Designing a minibinder against a MerR family regulator

The starting design is a 67-residue helical minibinder, modelled with its first and third helices against a mostly helical, acidic face of a MerR family DNA-binding transcriptional regulator from Micrococcales.

Target sequence: MHIGEMAEKSGLSSRTLRHYEDIGLIPATGRTEGGFRVYTDDDFRRLMTIRRMKALNYSTAEMGELLALLDIVESDAPTQQRSDARGTLEALLEDARIRREKLARQVERADEFLGILRTRLG

Starting binder sequence: MEDISFGQRAAYAAKNGDAEAIKEAEKLLKEALESGDPEDKERKSRLKFLIRVLKKVVKKRKKEEKQ

Modelled complex:
């Protein structure tokens, strides 16, 4: 799919997509005869993973680390290297749970405020 | 598991350790960061990331221990 299609499906701007490609979060893909970038289904799945990490407030550097670890686990790398990456991801799962809990508390606070407004308006 | 990697050590501590055990794992990772090859930027980045994670888990575990 082309960059415009990718932007629409992902909910991200074309500028953001080009930035992610420039910094290596999304691999550079082939071009059409007209010179337009084309993205694979794997590129789209990778972008959807990036979107989920952004929702947990991971930085681009942190997203790069997470994606590199996922790539290693899914690769033909030696067993010890894959085990280290898997262990690292298991530690990061605890970090992700902590970030999720922080978001859950923010939702709770937002709900409390909505409750105040409803009471005042009712 | 005589050849436990830094990732595996961090995971074990984060899952099973009390605050003290997690702090000990953090110290090990800091020592590894200081003694490692400074040109191995991927290793440094990964160790720094793990250290930040363990610091967060320690804070959470201490909070749980006070209950």
């Amino acid at each position: 799919m082309h960059i415009g299609e990718m932007a629409e499906k992902s909910g991200l701007s074309s500028r953001t997509l080009r930035h992610y490609e420039d910094i290596g979060l999304i691999p550079a893909t082939g071009r059409t005869e007209g010179g337009f970038r084309v993205y694979t289904d794997d590129d789209f799945r990778r972008l959807m993973t990036i979107r989920r990490m952004k929702a947990l407030n991971y930085s681009t550097a942190e997203m790069g680390e997470l994606l590199a670890l996922l790539d290693i686990v899914e690769s033909d790398a030696p067993t010890q290297q894959r085990s280290d990456a898997r262990g690292t991801l298991e530690a990061l799962l605890e970090d992700a749970r902590i970030r999720r809990e922080k978001l859950a508390r923010q939702v709770e606070r937002a709900d409390e405020f909505l409750g105040i407004l409803r009471t005042r308006l009712g | 598991m005589e050849d436990i990697s830094f990732g595996q050590r961090a995971a074990y501590a984060a899952k099973n350790g009390d605050a003290e055990a997690i702090k000990e794992a953090e110290k090990l990772l800091k020592e590894a960061l200081e003694s490692g090859d400074p040109e191995d930027k991927e290793r440094k980045s990964r160790l720094k990331f793990l250290i930040r994670v363990l610091k967060k888990v320690v804070k959470k575990r201490k909070k749980e221990e006070k209950q």

The binder's first helix runs from target D84 to E94, while its third reaches from target E62 and E65 across T88 and L92 to D95, I98 and E101. All structures and effects here are a model's predictions, not measurements.

1. The first mutant replaces S with G at position 45 in the third helix, where serine hydrogen-bonds to target E65. Predicted binding is much stronger, and this becomes the running best. G45 only grazes E65, which now forms a salt bridge with binder R46, while binder A14 and V57 gain contact with target A91 and E94. Removing the side chain may free E65 for a charged partner.

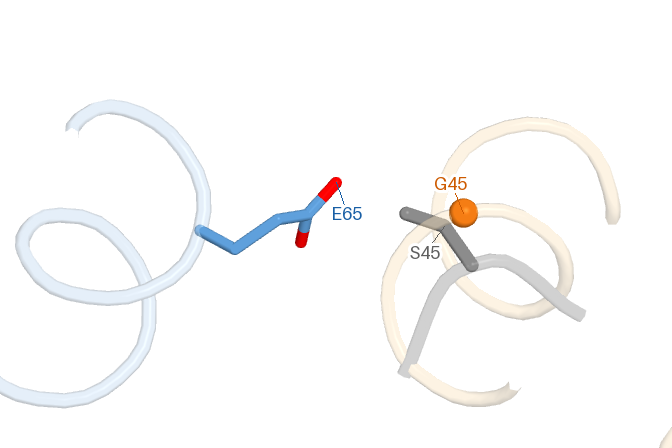
S to G at position 45 beside target E65, with the old side chain gray, the new one orange and target residues blue. These views use one predicted model apiece and draw its polar contacts as dashes; the discussion ignores those that don't recur across predictions.

2. Three replacements come together: E to A at position 2, S to L at 5 and K to R at 56. E2 has no steady target contact, S5 rests on target D84, and K56 pairs with target D95 and touches I98. The combination is expected to hurt badly. The model cannot place this binder confidently. Leucine may suit acidic D84 poorly, but no replacement is isolated.

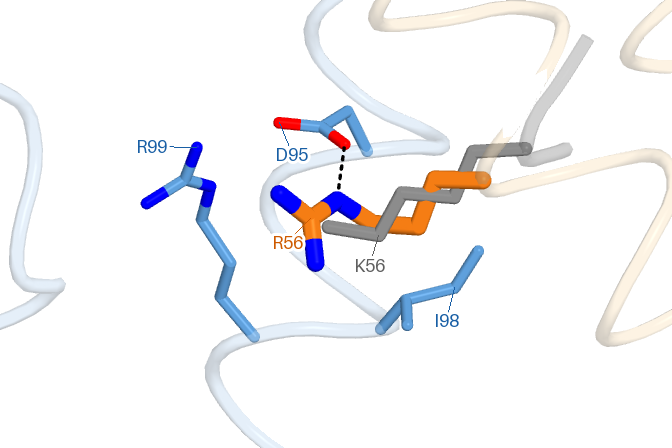
K to R at position 56, with target D95, I98 and R99.

3. This mutant changes E to P at position 2, a loop site without steady contact, and A to G at 11, which rests on target G87. The pair is expected to help, and both are kept. P2 remains uninvolved, and G11 skims target G87, E90 and A91. Binder G7 gains a backbone hydrogen bond to target T88, and Q8 meets target S83, though binder F49 loses target L66. Dropping a methyl group may let the helices approach more closely, but proline could also contribute.

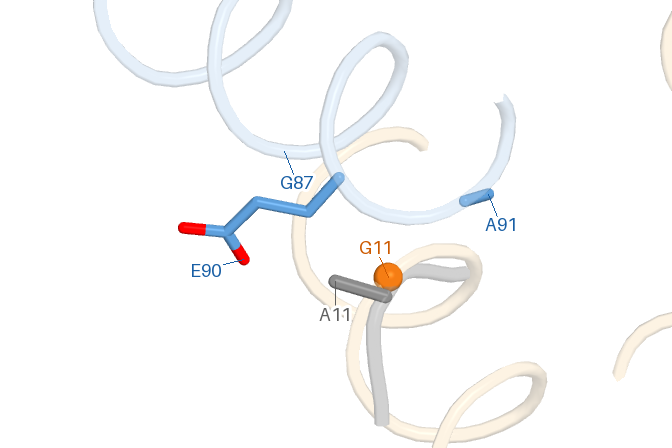
A to G at position 11, with target G87, E90 and A91.

4. R becomes H at position 46, where arginine pairs with target E65 and lies against L69. Predicted binding is weaker. Histidine hydrogen-bonds to E65 but gives up the salt bridge and L69, probably because it is shorter and mostly uncharged.

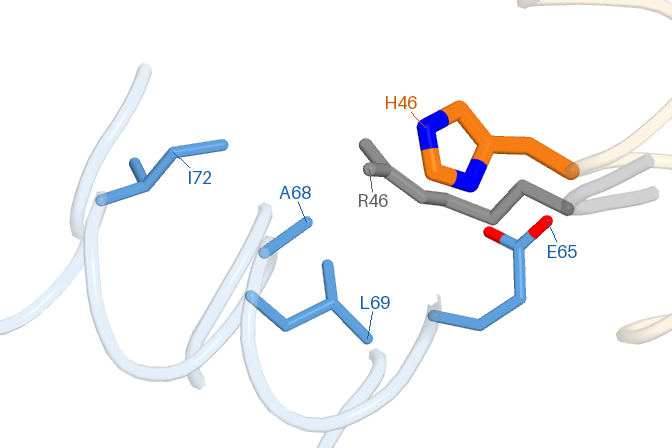
R to H at position 46, with target E65, A68, L69 and I72.

5. The replacements are A to Y at position 10, which brushes target A91, and R to L at 52, which forms a salt bridge with target E62. Together they are predicted to be very harmful. No reliable complex emerges. Crowding by tyrosine, loss of the charge pair, or both could be responsible.

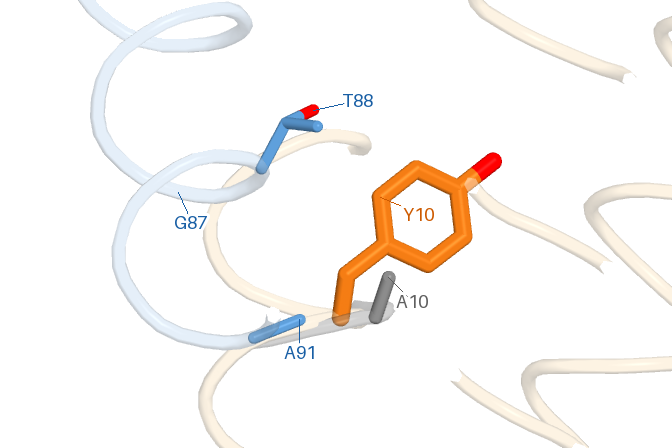
A to Y at position 10, with target G87, T88 and A91.

6. This mutant combines Q to E at position 8, D to T at 18 and K to R at 56. Q8 touches target S83, D18 has no steady contact, and K56 meets target D95 and I98. Predicted binding is stronger, and all three enter the running best. E8 adds a hydrogen bond to S83, T18 stays uninvolved, and R56 keeps the D95 salt bridge without touching I98. The hydrogen bond may explain the gain, though credit cannot be assigned. Arginine at 56 now seems an unlikely sole cause of mutant 2's result.

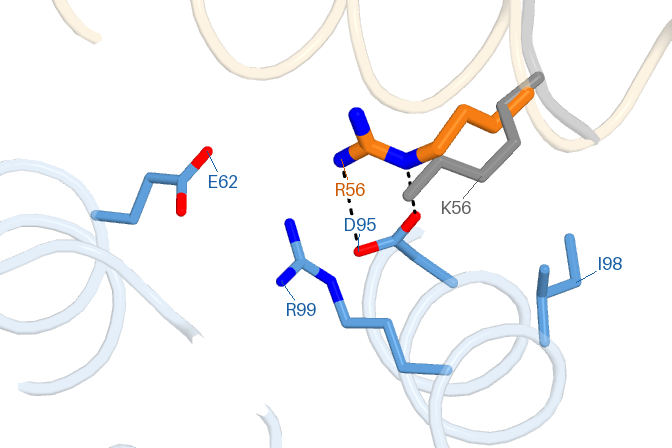
K to R at position 56, with target E62, D95, I98 and R99.

7. L becomes F at position 54, lightly touching target A91, and R returns to K at 56, opposite target D95. The pair is expected to hurt greatly. Yet F54 settles against A91, and K56 keeps its salt bridge and regains target I98, so the contacts do not explain the loss. Since earlier running bests carried K56, suspicion leans toward the bulky ring.

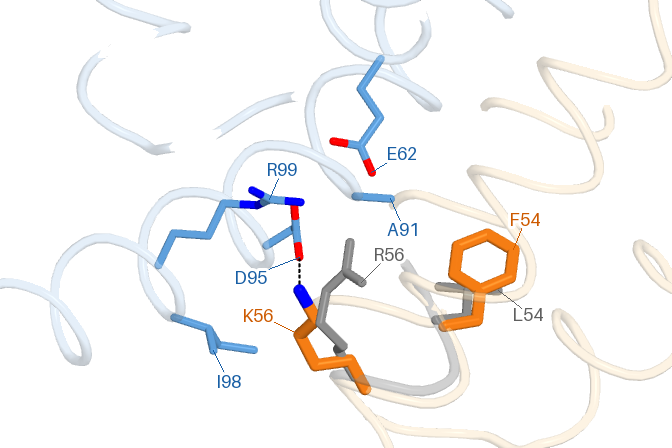
L to F at position 54 and R to K at 56, with target A91, D95 and I98 among the residues drawn.

8. R changes to K at position 61, where arginine just reaches target E94. The replacement is predicted to be harmful. Lysine forms a salt bridge with E94, but binder E8 loses its hydrogen bond to target S83, and binder E64 approaches the like-charged target E101. These costs may outweigh the new pair.

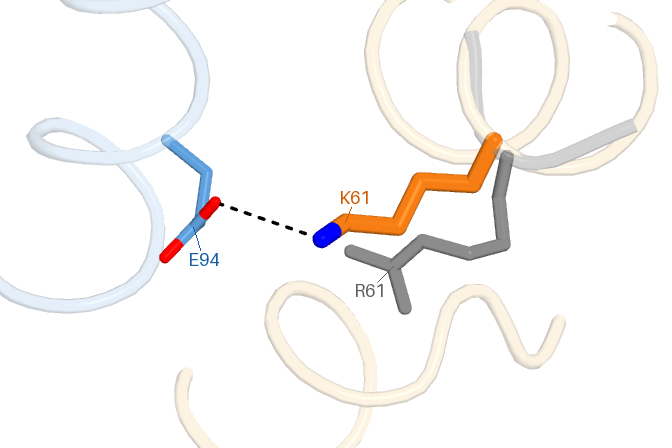
R to K at position 61, with target E94.

9. Here G becomes S at position 7 and H at position 11. The G7 backbone hydrogen-bonds to target D84 and T88, and G11 skims target G87, E90 and A91. Predicted binding is far weaker. The binder has no dependable placement, perhaps because added side chains push the closely fitted helices apart.

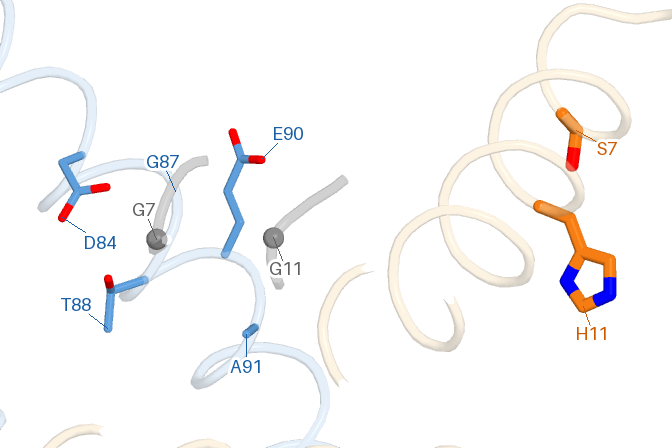
G to S at position 7 and G to H at 11, overlaid on the running best's pose, with target D84, G87, T88, E90 and A91.

10. The replacements are G to P at position 7, R to N at 52 and K to A at 66. G7 bonds to target D84 and T88, R52 pairs with target E62, and K66 has no steady contact. The set is expected to hurt severely. Its position on the target is uncertain. Proline lacks a backbone NH and asparagine lacks charge, so either could remove an anchor.

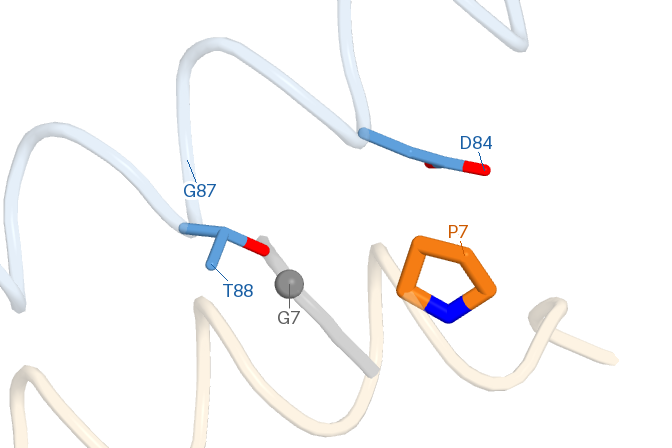
G to P at position 7, with target D84, G87 and T88.

11. G becomes R at position 7 alone, at the backbone contact with target D84 and T88. This is predicted to be very harmful. No convincing complex forms. Although arginine could complement D84 in charge, there is probably no room for it.

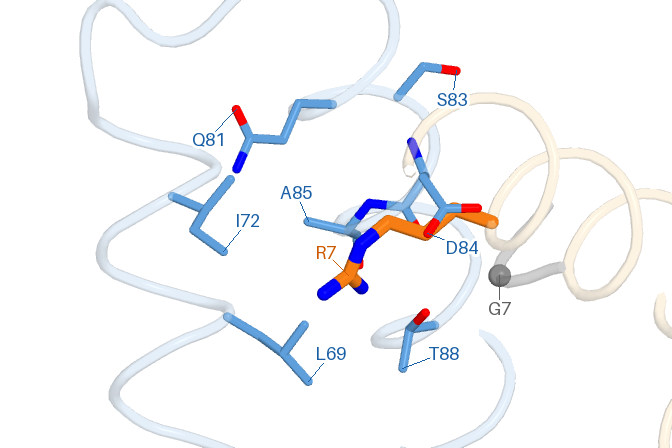
G to R at position 7, overlaid on the running best's pose, with target residues including S83, D84, A85 and T88.

12. This mutant changes G to D at position 7, against target D84 and T88, and R to Q at 46, against target E65 and L69. Predicted binding is much weaker. The model finds no trustworthy arrangement. Aspartate would bring bulk and like charge to D84, while glutamine cannot form the E65 salt bridge; either might matter.

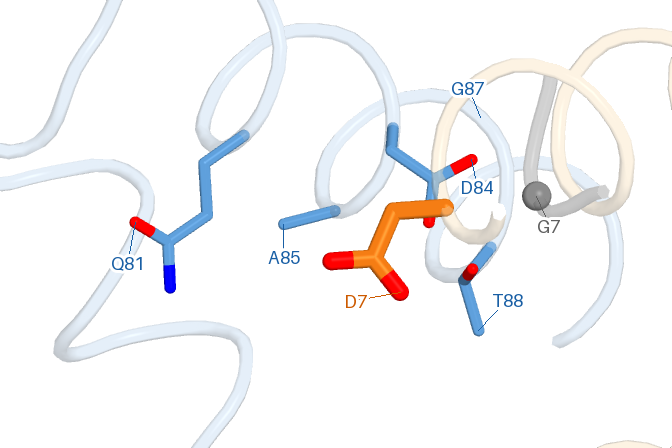
G to D at position 7, overlaid on the running best's pose, with target Q81, D84, A85, G87 and T88.

13. R becomes W at position 56, the partner of target D95, and V becomes Y at 57, which grazes target E94, D95 and I98. A large loss of binding is predicted. The binder cannot be placed with confidence. The rings may crowd this largely charged surface, and the D95 pairing is forfeited.

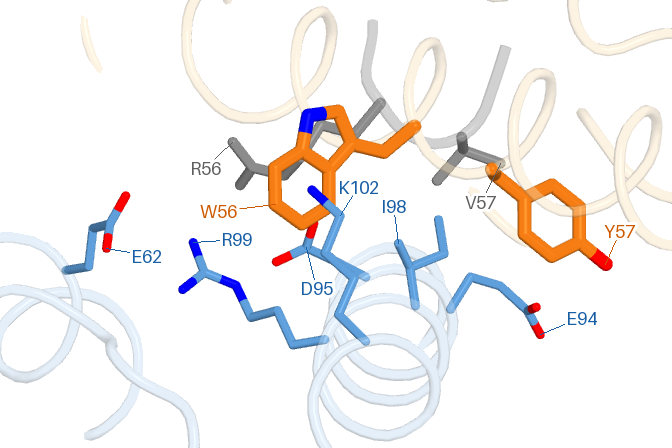
R to W at position 56 and V to Y at 57, overlaid on the running best's pose, with target residues including E94, D95, I98 and R99.

14. The replacements are S to A at position 5, E to G at 42 and R to Q at 52. S5 brushes target Q80 and D84, E42 brushes target E65, and R52 pairs with target E62. They are expected to hurt greatly. A5 and G42 keep the faint contacts, but Q52 loses the salt bridge, and binder E64 nears target E101. The missing charge at 52 is a plausible cause, although glycine could also loosen the helix.

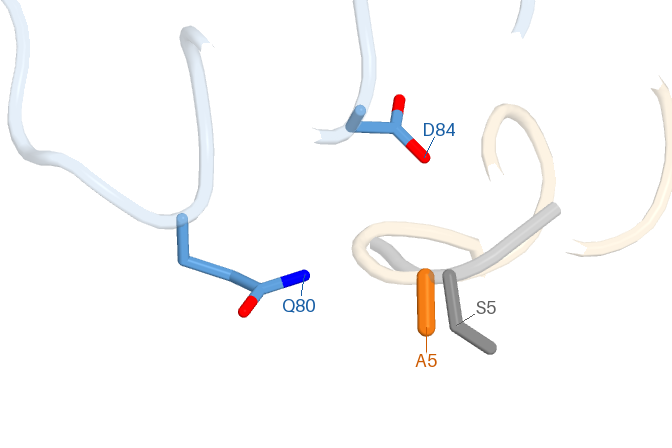
S to A at position 5, with target Q80 and D84.

15. G to P at position 7 is now tested alone, where the glycine backbone bonds to target D84 and T88. Predicted binding is far weaker. Proline rests on D84 without the hydrogen bonds, binder L50 loses T88, and binder E8 nears the like-charged D84. Side-chain contact apparently cannot substitute for glycine's close backbone fit.

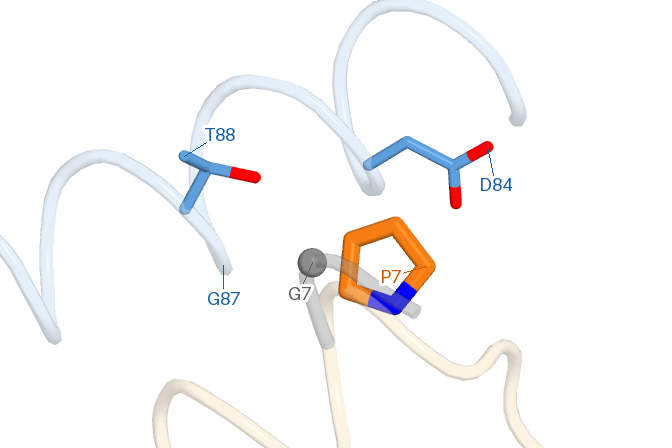
G to P at position 7, with target D84, G87 and T88.

16. This mutant changes R to L at position 52, L to I at 54 and R to I at 56. The arginines pair with target E62 and D95, and L54 grazes target A91. The combination is predicted to be very harmful. No reliable placement is found, plausibly because hydrophobic side chains leave those acids without partners.

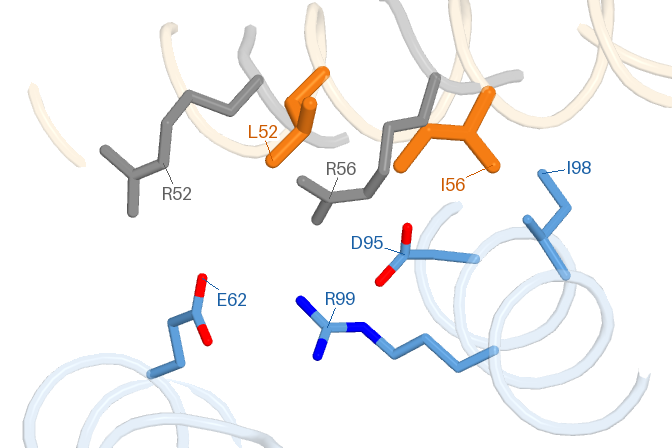
R to L at position 52 and R to I at 56, overlaid on the running best's pose, with target E62, D95, I98 and R99.

17. F becomes Y at position 6, K becomes Y at 15, and L becomes V at 50. The F6 backbone bonds to target D84, K15 skims target E90 and E94, and L50 lies against target T88. Predicted binding is weaker. Y6 keeps the backbone bond, Y15 brushes target E94 and R97, and V50 scarcely reaches T88. Looser packing or the lost positive charge may be responsible.

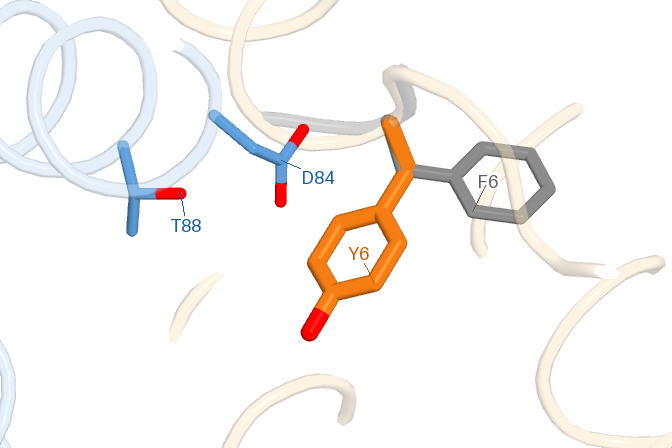
F to Y at position 6, with target D84 and T88.

18. The replacements are E to N at position 8, E to K at 42 and L to K at 54. E8 hydrogen-bonds to target S83, while E42 and L54 lightly touch target E65 and A91. The set is expected to hurt badly. The modelled complex is unreliable. Asparagine may fall short of S83, or lysine at 54 may disturb hydrophobic packing, but the causes cannot be separated.

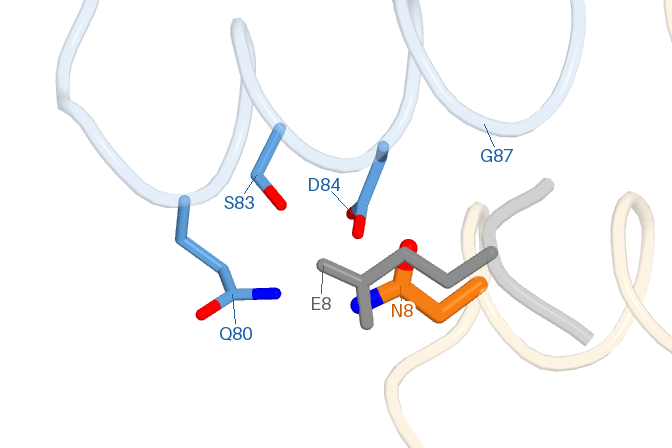
E to N at position 8, with target Q80, S83, D84 and G87.

The overall best is mutant 6, which carries P2, E8, G11, T18, G45 and R56. Its interface is modelled confidently, and its predicted binding is much stronger than the starting design's.

Final binder sequence: MPDISFGERAGYAAKNGTAEAIKEAEKLLKEALESGDPEDKERKGRLKFLIRVLKRVVKKRKKEEKQ

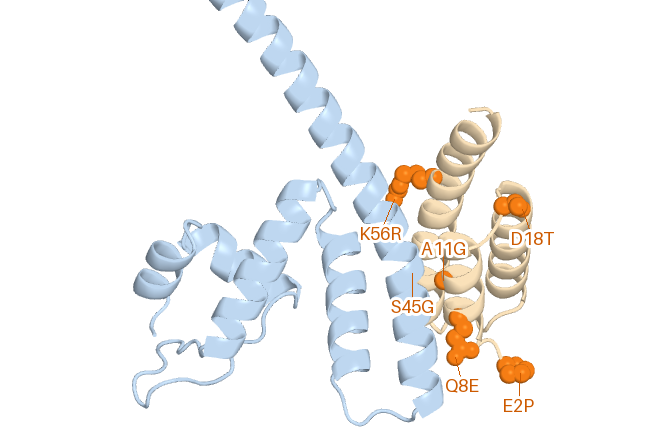
The final complex, with the target pale blue, the binder pale orange and side chains that differ from the start as orange spheres.

For this target, the predictions favor a first helix that fits very closely. Glycine at binder position 7 lets the backbone bond to target D84 and T88. Glycine at 11 and glutamate at 8, facing target S83, also appear favorable, though neither was tested alone.

On the binder's third helix, they favor glycine at 45 beside arginine at 46, which pairs with target E65. Positive side chains at 52, 56 and 60 meet target E62, D95 and E101, while hydrophobic F49, L50 and V53 cover target T88 and L92. The predictions discourage side chains at 7, neutral replacements for the paired arginines and, less certainly, large rings at 10, 11, 54 and 57. An added contact, even a salt bridge, does not guarantee stronger predicted binding.